Design review of a minibinder against a MORN repeat variant

A tryptophan on a loop, followed by three glycines, is the most distinctive residue of this site on the target, a MORN repeat variant from Bacteroidota. Beside the loop lie strands rich in tyrosine. All structures and binding outcomes here were predicted by modelling, and none was measured.

Target sequence: MLRVEYNDPDMKLRNRPTNWGGGVYLYKGQPFTGVETYHDPNTNILVAEYEYMDGIFDGRQATYWPNGKLKEEYFQKYDYHIGSFKRWDEKGNLISHQENDEFGNWIKTIL

Starting minibinder, 73 residues: SLEEIKKELKKAKNKLFEEHEEALKKAAGKSKLYVHLEYHEKQREIINKYYQRYLKEEKKEIANGGKPTNLFN

The predicted pose of the binder on its target:
């Protein structure tokens, strides 16, 4: 799976007149499919990663605490949440957990 | 209505995109990283807000004999 840092000179965010609105990420002039990564430039710690299909959010989205532990993880199809949505505290304890079906309907809140 | 919710979502996302482009022009160095992260967070908040409204309206349509739909299909 292609991984590209957000500030890669070949990554461009462009306004696209679409039914969804907002921006589309292009990589080397083509709608981006892969993982957009964010690293702290001083510590090189991974801060966030966002998965895309054809320039739009699709798949796993994750953010990290400064200590490198996972902070938030959710899954997205276009603009709606599917599957699990989890949050952890800085010590790595799970503090929030929701489940959605493949169409974005809430199923249950576990924590 | 469902059509109104779709229109409002598109308008809100486009407004956020324009604000993000302006913020990037003003940002330098490490602040560009935080501008991008904020854009992702704000976009998620906008989408979730309108999607929750969409689900409520869709439930009303189903209760009145309509079919379930997806906001983006």
């Amino acid at each position: 799976m292609l991984r590209v840092e957000y500030n890669d000179p070949d990554m461009k965010l462009r306004n696209r007149p679409t039914n969804w609105g907002g921006g589309v990420y292009l990589y080397k002039g083509q709608p981006f499919t892969g993982v957009e990564t964010y690293h702290d430039p001083n510590t090189n710690i991974l801060v966030a990663e966002y998965e895309y299909m054809d320039g739009i959010f699709d798949g796993r989205q994750a953010t990290y605490w400064p200590n490198g532990k996972l902070k938030e993880e959710y899954f997205q199809k276009y603009d709606y949440h599917i599957g699990s949505f989890k949050r952890w505290d800085e010590k790595g304890n799970l503090i929030s957990h929701q489940e959605n079906d493949e169409f974005g309907n809430w199923i249950k809140t576990i924590l | 209505s469902l059509e109104e919710i779709k229109k409002e979502l598109k308008k809100a996302k486009n407004k956020l995109f324009e604000e993000h482009e302006e913020a990037l022009k003003k940002a330098a160095g490490k602040s560009k990283l935080y501008v991008h992260l904020e854009y992702h967070e704000k976009q998620r908040e906008i989408i979730n807000k309108y999607y929750q409204r969409y689900l409520k309206e869709e439930k009303k349509e189903i209760a009145n004999g309509g079919k379930p739909t997806n906001l983006f299909n």

In the starting model, binder helix 1 lay along the loop bearing target Trp20, and helix 2 crossed the strands. Every substitution below was made in the binder.

1. Predicted binding held with Asn14 to Asp, Lys30 to Arg and Leu33 to Tyr. On helix 1, Asp14 kept the hydrogen bond to the backbone of target Gly22. On helix 2, Arg30 traded a salt bridge with target Asp40 for a hydrogen bond to target Asn42, while Tyr33 added packing against target Asp40 and Pro41. Gains and losses may have cancelled, and the starting design stayed.

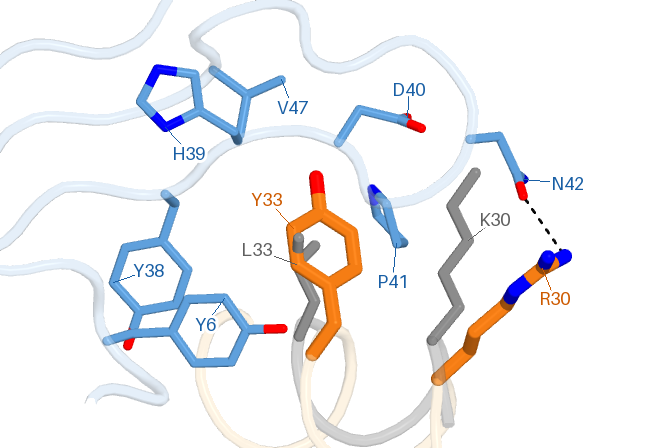
Leu33 to Tyr and Lys30 to Arg near target Tyr6, Tyr38, Asp40, Pro41 and Asn42, with old side chains gray, new ones orange and target residues blue. These views use one predicted model apiece and draw its polar contacts as dashes; the text counts only contacts that most of the models share.

2. The mutant carrying Lys13 to Val, Phe17 to Tyr and Leu33 to Phe preserved computed binding. On helix 1, Val13 lost the lysine's hydrogen bond to target Trp20 and salt bridge with target Asp79, and Tyr17 let go of target Arg14 and Gly23. Phe33 spread onto target His39, Asp40, Pro41 and Val47, perhaps compensating. None was kept.

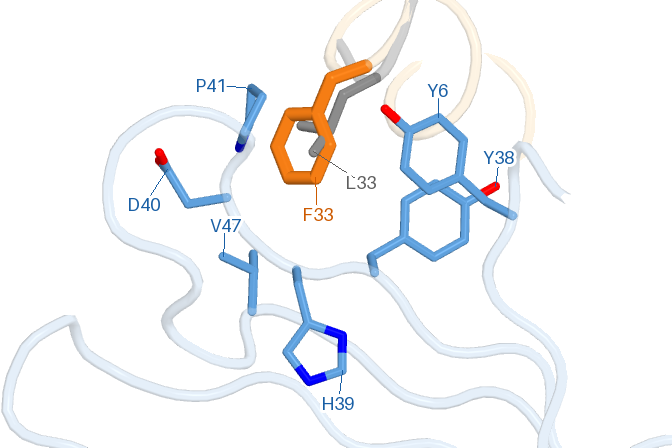
Leu33 to Phe among target Tyr6, Tyr38, His39, Asp40, Pro41 and Val47.

3. For the Lys32 to His variant, the expected strength of binding persisted. Both side chains only grazed target Tyr6 from helix 2, so there was probably little to gain or lose. Lys32 stayed.

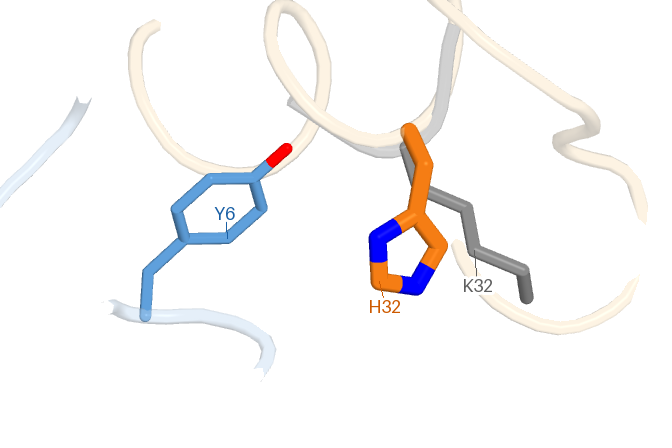
Lys32 to His beside target Tyr6.

4. Tyr34 to Arg yielded a binder predicted to grip just as firmly as the best design so far. The helix 2 tyrosine had only brushed target Asp40, and the arginine found no lasting partner despite its complementary charge. Binder Lys30 also lost its salt bridge with that aspartate, at no apparent cost. Tyr34 stayed.

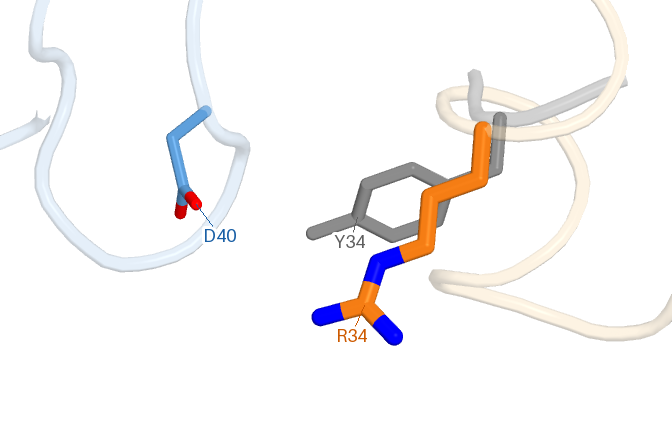
Tyr34 to Arg beside target Asp40.

5. The modelled interface for Leu55 to Lys was likely equal to that of the best design so far. Late in helix 2, marginal contact with target Gly104 and Asn105 became a hydrogen bond to the latter. Such bonds often gain little when water competes for them. Leu55 stayed.

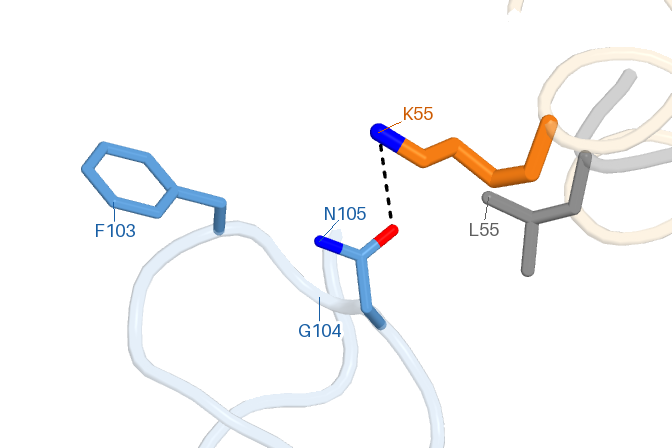
Leu55 to Lys near target Phe103, Gly104 and Asn105.

6. Per the model, binding moved downward after Leu33 to Thr, Tyr39 to Ile and Asn48 to Leu, all on helix 2. Leu33 had rested against target Tyr6 and Tyr38, Tyr39 against target Leu13, and Asn48 lightly against target His81. The variant could not be placed reliably, so lost hydrophobic packing is only a possible cause. The set was dropped.

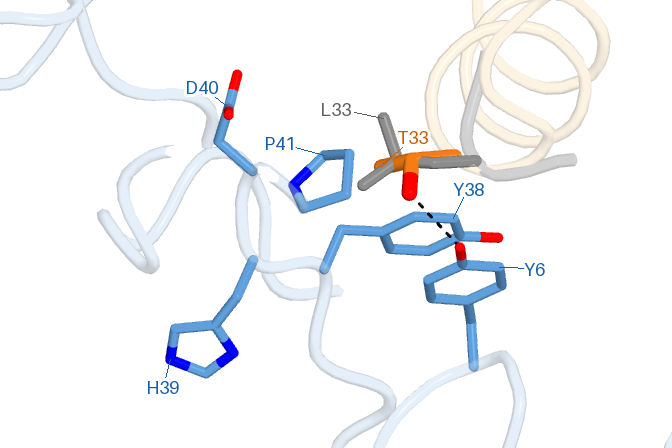
Leu33 to Thr with target Tyr6, Tyr38 and Pro41.

7. Predicted binding improved with Lys13 to Thr. The threonine gave up the salt bridge with target Asp79 but kept the hydrogen bond to the backbone of target Trp20 and the packing against target Gly21. Binder Leu9 now lay against the tryptophan. A short side chain with a hydroxyl may suit this loop, since the similarly shaped valine of design 2 made no such bond. This became the best design so far.

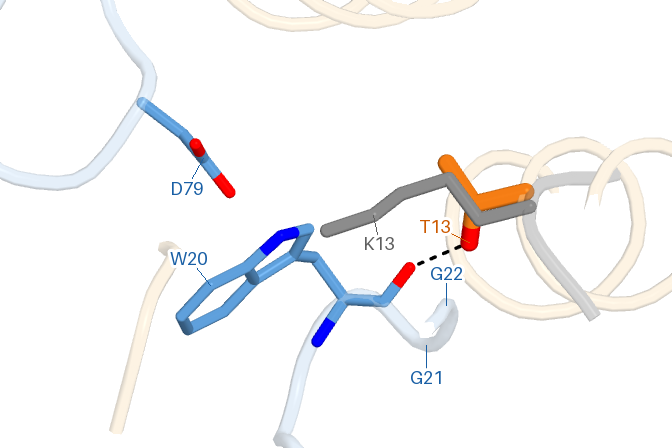
Lys13 to Thr near target Trp20, Gly21, Gly22 and Asp79.

8. The His36 to Lys mutant preserved computed binding. The helix 2 histidine had packed against target Tyr6 and Tyr38. Lysine did so too, and added contact with target Tyr25, a hydrogen bond to the backbone of target Tyr6 and a salt bridge with target Glu36. These richer contacts do not explain the flat result, and the design was not adopted.

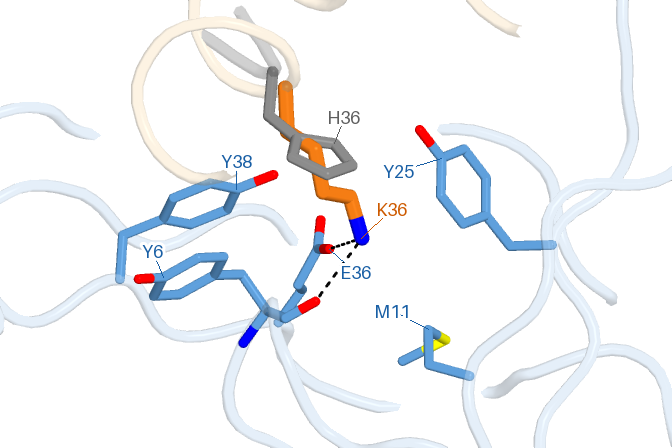
His36 to Lys among target Tyr6, Met11, Tyr25, Glu36 and Tyr38.

9. For the variant combining His36 to Lys, Gln43 to Glu and Tyr51 to His on helix 2, the expected strength of binding grew. Lys36 again paired with target Glu36. Where Gln43 had hardly engaged, Glu43 lay against target Gly22 and hydrogen bonded to the backbone of target Gly23, despite the like charge of target Asp79 nearby. His51 stayed against target Tyr80 but lost the tyrosine's bond to the backbone of target Phe103. Since Lys36 alone had been neutral, the gain presumably needed at least one of the others. All three were carried forward.

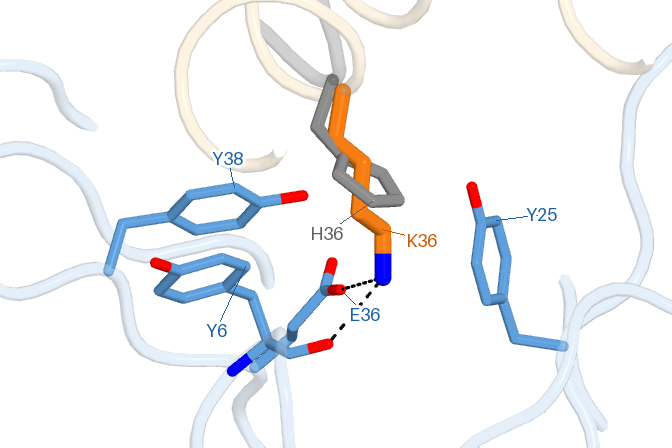
His36 to Lys with target Tyr6, Tyr25, Glu36 and Tyr38.

10. Arg44 to Tyr, Leu55 to Ala and Phe72 to Met yielded a binder predicted to grip far less firmly than the best design so far. On helix 2, Tyr44 still met target Tyr74 and Phe85 but could not replace the salt bridge with target Glu72, and Ala55 fell short of target Gly104 and Asn105. Met72, in the binder's terminal loop, retained packing against target Trp20 and Tyr80. The lost charge pair is a plausible cause, though not isolated. None was kept.

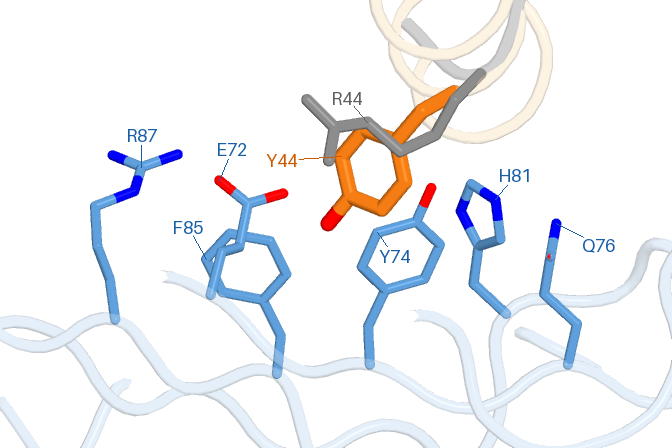
Arg44 to Tyr near target Glu72, Tyr74, His81 and Phe85.

11. The modelled interface for Leu37 to Tyr was likely worse than that of the best design so far. The helix 2 leucine had nestled against target Tyr38 and Tyr50, whereas the tyrosine met target Ala48 and Thr63 instead. Its rigid ring probably did not fit the same space. Leu37 stayed.

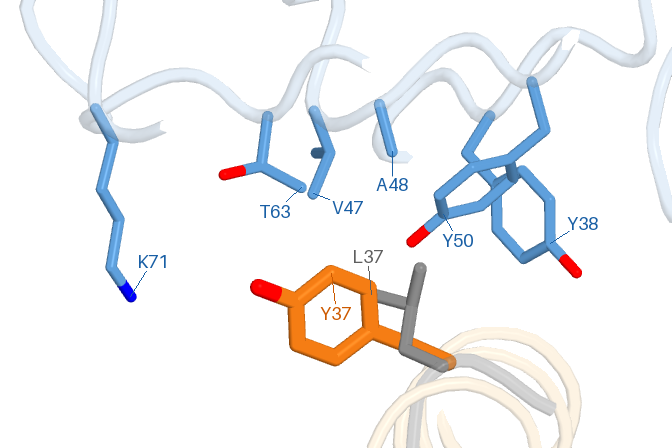
Leu37 to Tyr among target Tyr38, Ala48, Tyr50 and Thr63.

12. Per the model, binding moved sharply downward after Leu9 to Ala, Glu21 to Pro and Arg44 to Glu. No dependable complex emerged, so the reasons are conjecture. Alanine would offer less surface to target Trp20, proline could distort helix 1 although Glu21 had no stable contact, and Glu44 would face the like charge of target Glu72. The set was dropped.

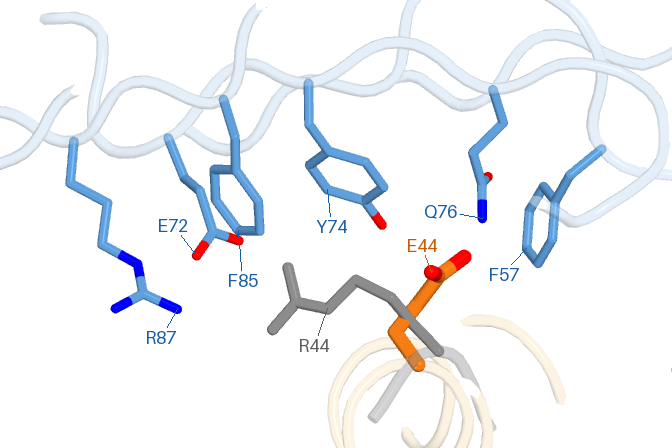
Arg44 to Glu, laid onto the earlier design's pose, near target Glu72, Tyr74 and Phe85.

13. Predicted binding worsened with Leu9 to Val. This helix 1 position still touched target Trp20, and binder Thr13 and Phe17 gained contacts, but binder Glu43 lost its bond to the backbone of target Gly23. Valine is shorter and less suited to a helix, and may have shifted the fit against the loop. Leu9 stayed.

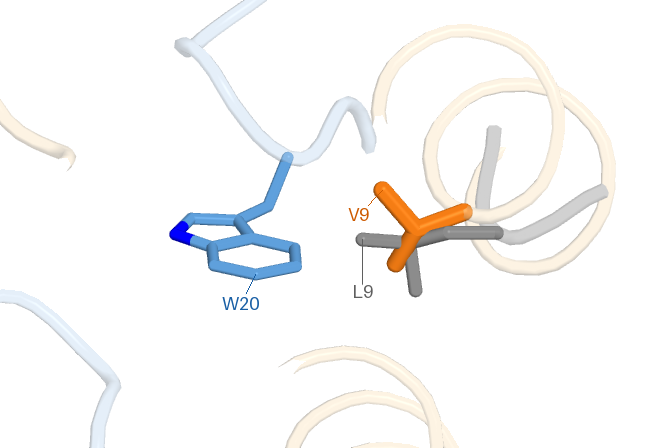
Leu9 to Val beside target Trp20.

14. The mutant carrying Lys10 to Arg, Arg44 to Thr and Asn48 to Leu showed greatly diminished computed binding. On helix 1, Lys10 had rested against target Asn19; Arg10 bonded to that residue's backbone and reached target Trp20. Leu48 gained packing against target His81. Thr44 hydrogen bonded to target Tyr74 but lost target Glu72 and Phe85, again suggesting that Arg44 mattered. None was kept.

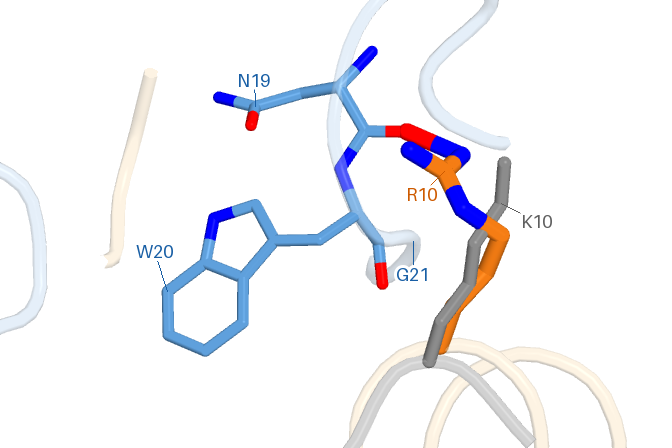
Lys10 to Arg near target Asn19, Trp20 and Gly21.

15. For the variant with Leu37 to Gln, His40 to Thr and Lys59 to Ala on helix 2, the expected strength of binding shrank greatly. His40 had hydrogen bonded to target Glu36, Tyr38 and Tyr52 within an aromatic patch, and Thr40 kept only packing against target Tyr50 and Phe57. Gln37 lost target Tyr50, while Ala59 gave up a faint contact with target Asn105. Poorer filling of the patch was the likely cost. The set was dropped.

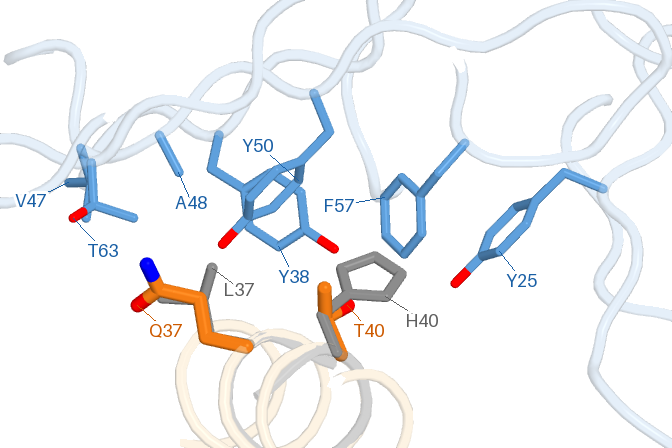
His40 to Thr and Leu37 to Gln among target Tyr25, Tyr38, Tyr50 and Phe57.

16. Asn14 to Gly, Leu33 to Phe and Glu43 to Pro yielded a binder predicted to grip less firmly than the best design so far. Phe33 again broadened its contacts, but Pro43 lost the hold on target Gly22 and Gly23, and Gly14 lost a slight touch on target Pro17. Glycine and proline may also have weakened their helices. None was kept.

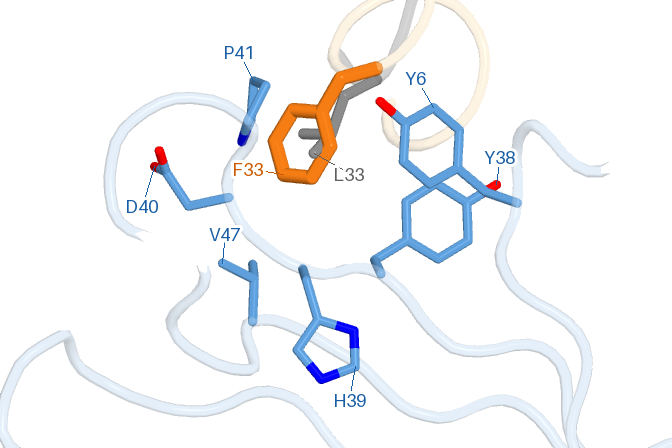
Leu33 to Phe near target Tyr6, Tyr38, Pro41 and Val47.

17. The modelled interface for Leu37 to Met, Glu38 to Asp and Leu71 to Met was likely better than that of the best design so far. Met37 kept target Tyr38 and Tyr50 and added target Val47 and Ala48, although binder His40 lost its bond to target Glu36. Binder position 38 on helix 2 remained without a stable contact, and Met71 in the terminal loop only skimmed target Trp20. Flexible, nonpolar Met37 is the likeliest contributor, but was not tested alone. All three were carried forward.

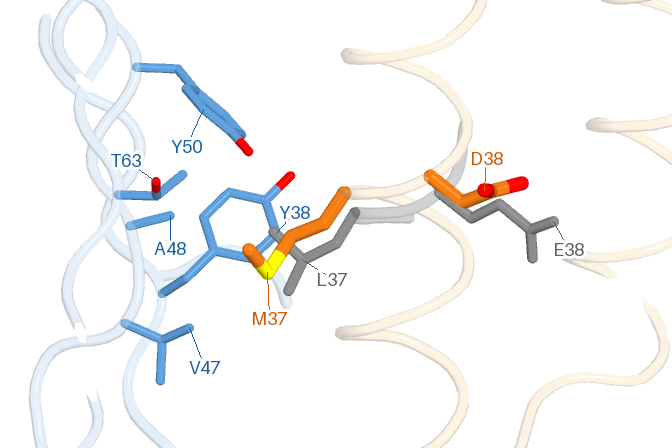
Leu37 to Met and Glu38 to Asp with target Tyr38, Val47, Ala48 and Tyr50.

18. Per the model, binding moved steeply downward after Lys30 to Leu, Leu33 to Phe and Glu43 to Leu. Leu30 forfeited the salt bridge with target Asp40, and Leu43 lost target Gly22, Gly23 and Phe57. Phe33 added target Pro41 and Val47. Since earlier designs had shed that salt bridge harmlessly, losing Glu43 is the stronger suspect. The set was dropped.

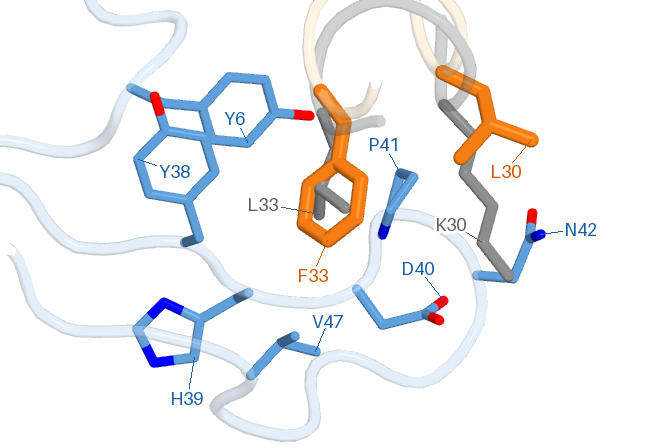
Leu33 to Phe and Lys30 to Leu near target Tyr6, Tyr38, Asp40, Pro41 and Val47.

Design 17 was the best overall, with a confidently modelled interface and predicted binding far better than the start. It carried Lys13 to Thr, His36 to Lys, Leu37 to Met, Glu38 to Asp, Gln43 to Glu, Tyr51 to His and Leu71 to Met.

Final sequence: SLEEIKKELKKATNKLFEEHEEALKKAAGKSKLYVKMDYHEKEREIINKYHQRYLKEEKKEIANGGKPTNMFN

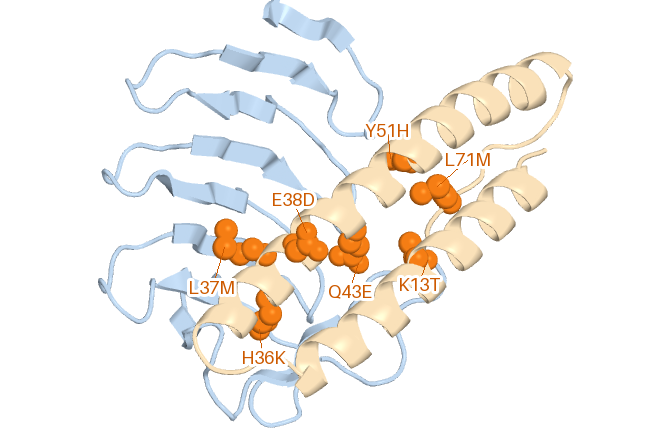
The whole final complex, with the target pale blue, the binder pale orange and side chains that differ from the start as orange spheres.

Around the target's Trp20 loop, the predictions favor hydrophobic cover from binder Leu9, Phe17 and Phe72, together with side chains that hydrogen bond to the loop's backbone, as binder Lys10, Thr13 and Glu43 did. Across the strands, they favor a flexible nonpolar residue at binder position 37, histidine at 40 among the aromatic rings, and arginine at 44 facing target Glu72. The evidence for binder positions 40, 43 and 44 came from combined substitutions, so it is less direct.

The predictions argue against shortening binder Leu9, placing tyrosine at 37, removing the positive charge at 44 or putting proline in the helices. Extra contacts were not enough in themselves: no design with an aromatic residue at binder position 33 improved predicted binding.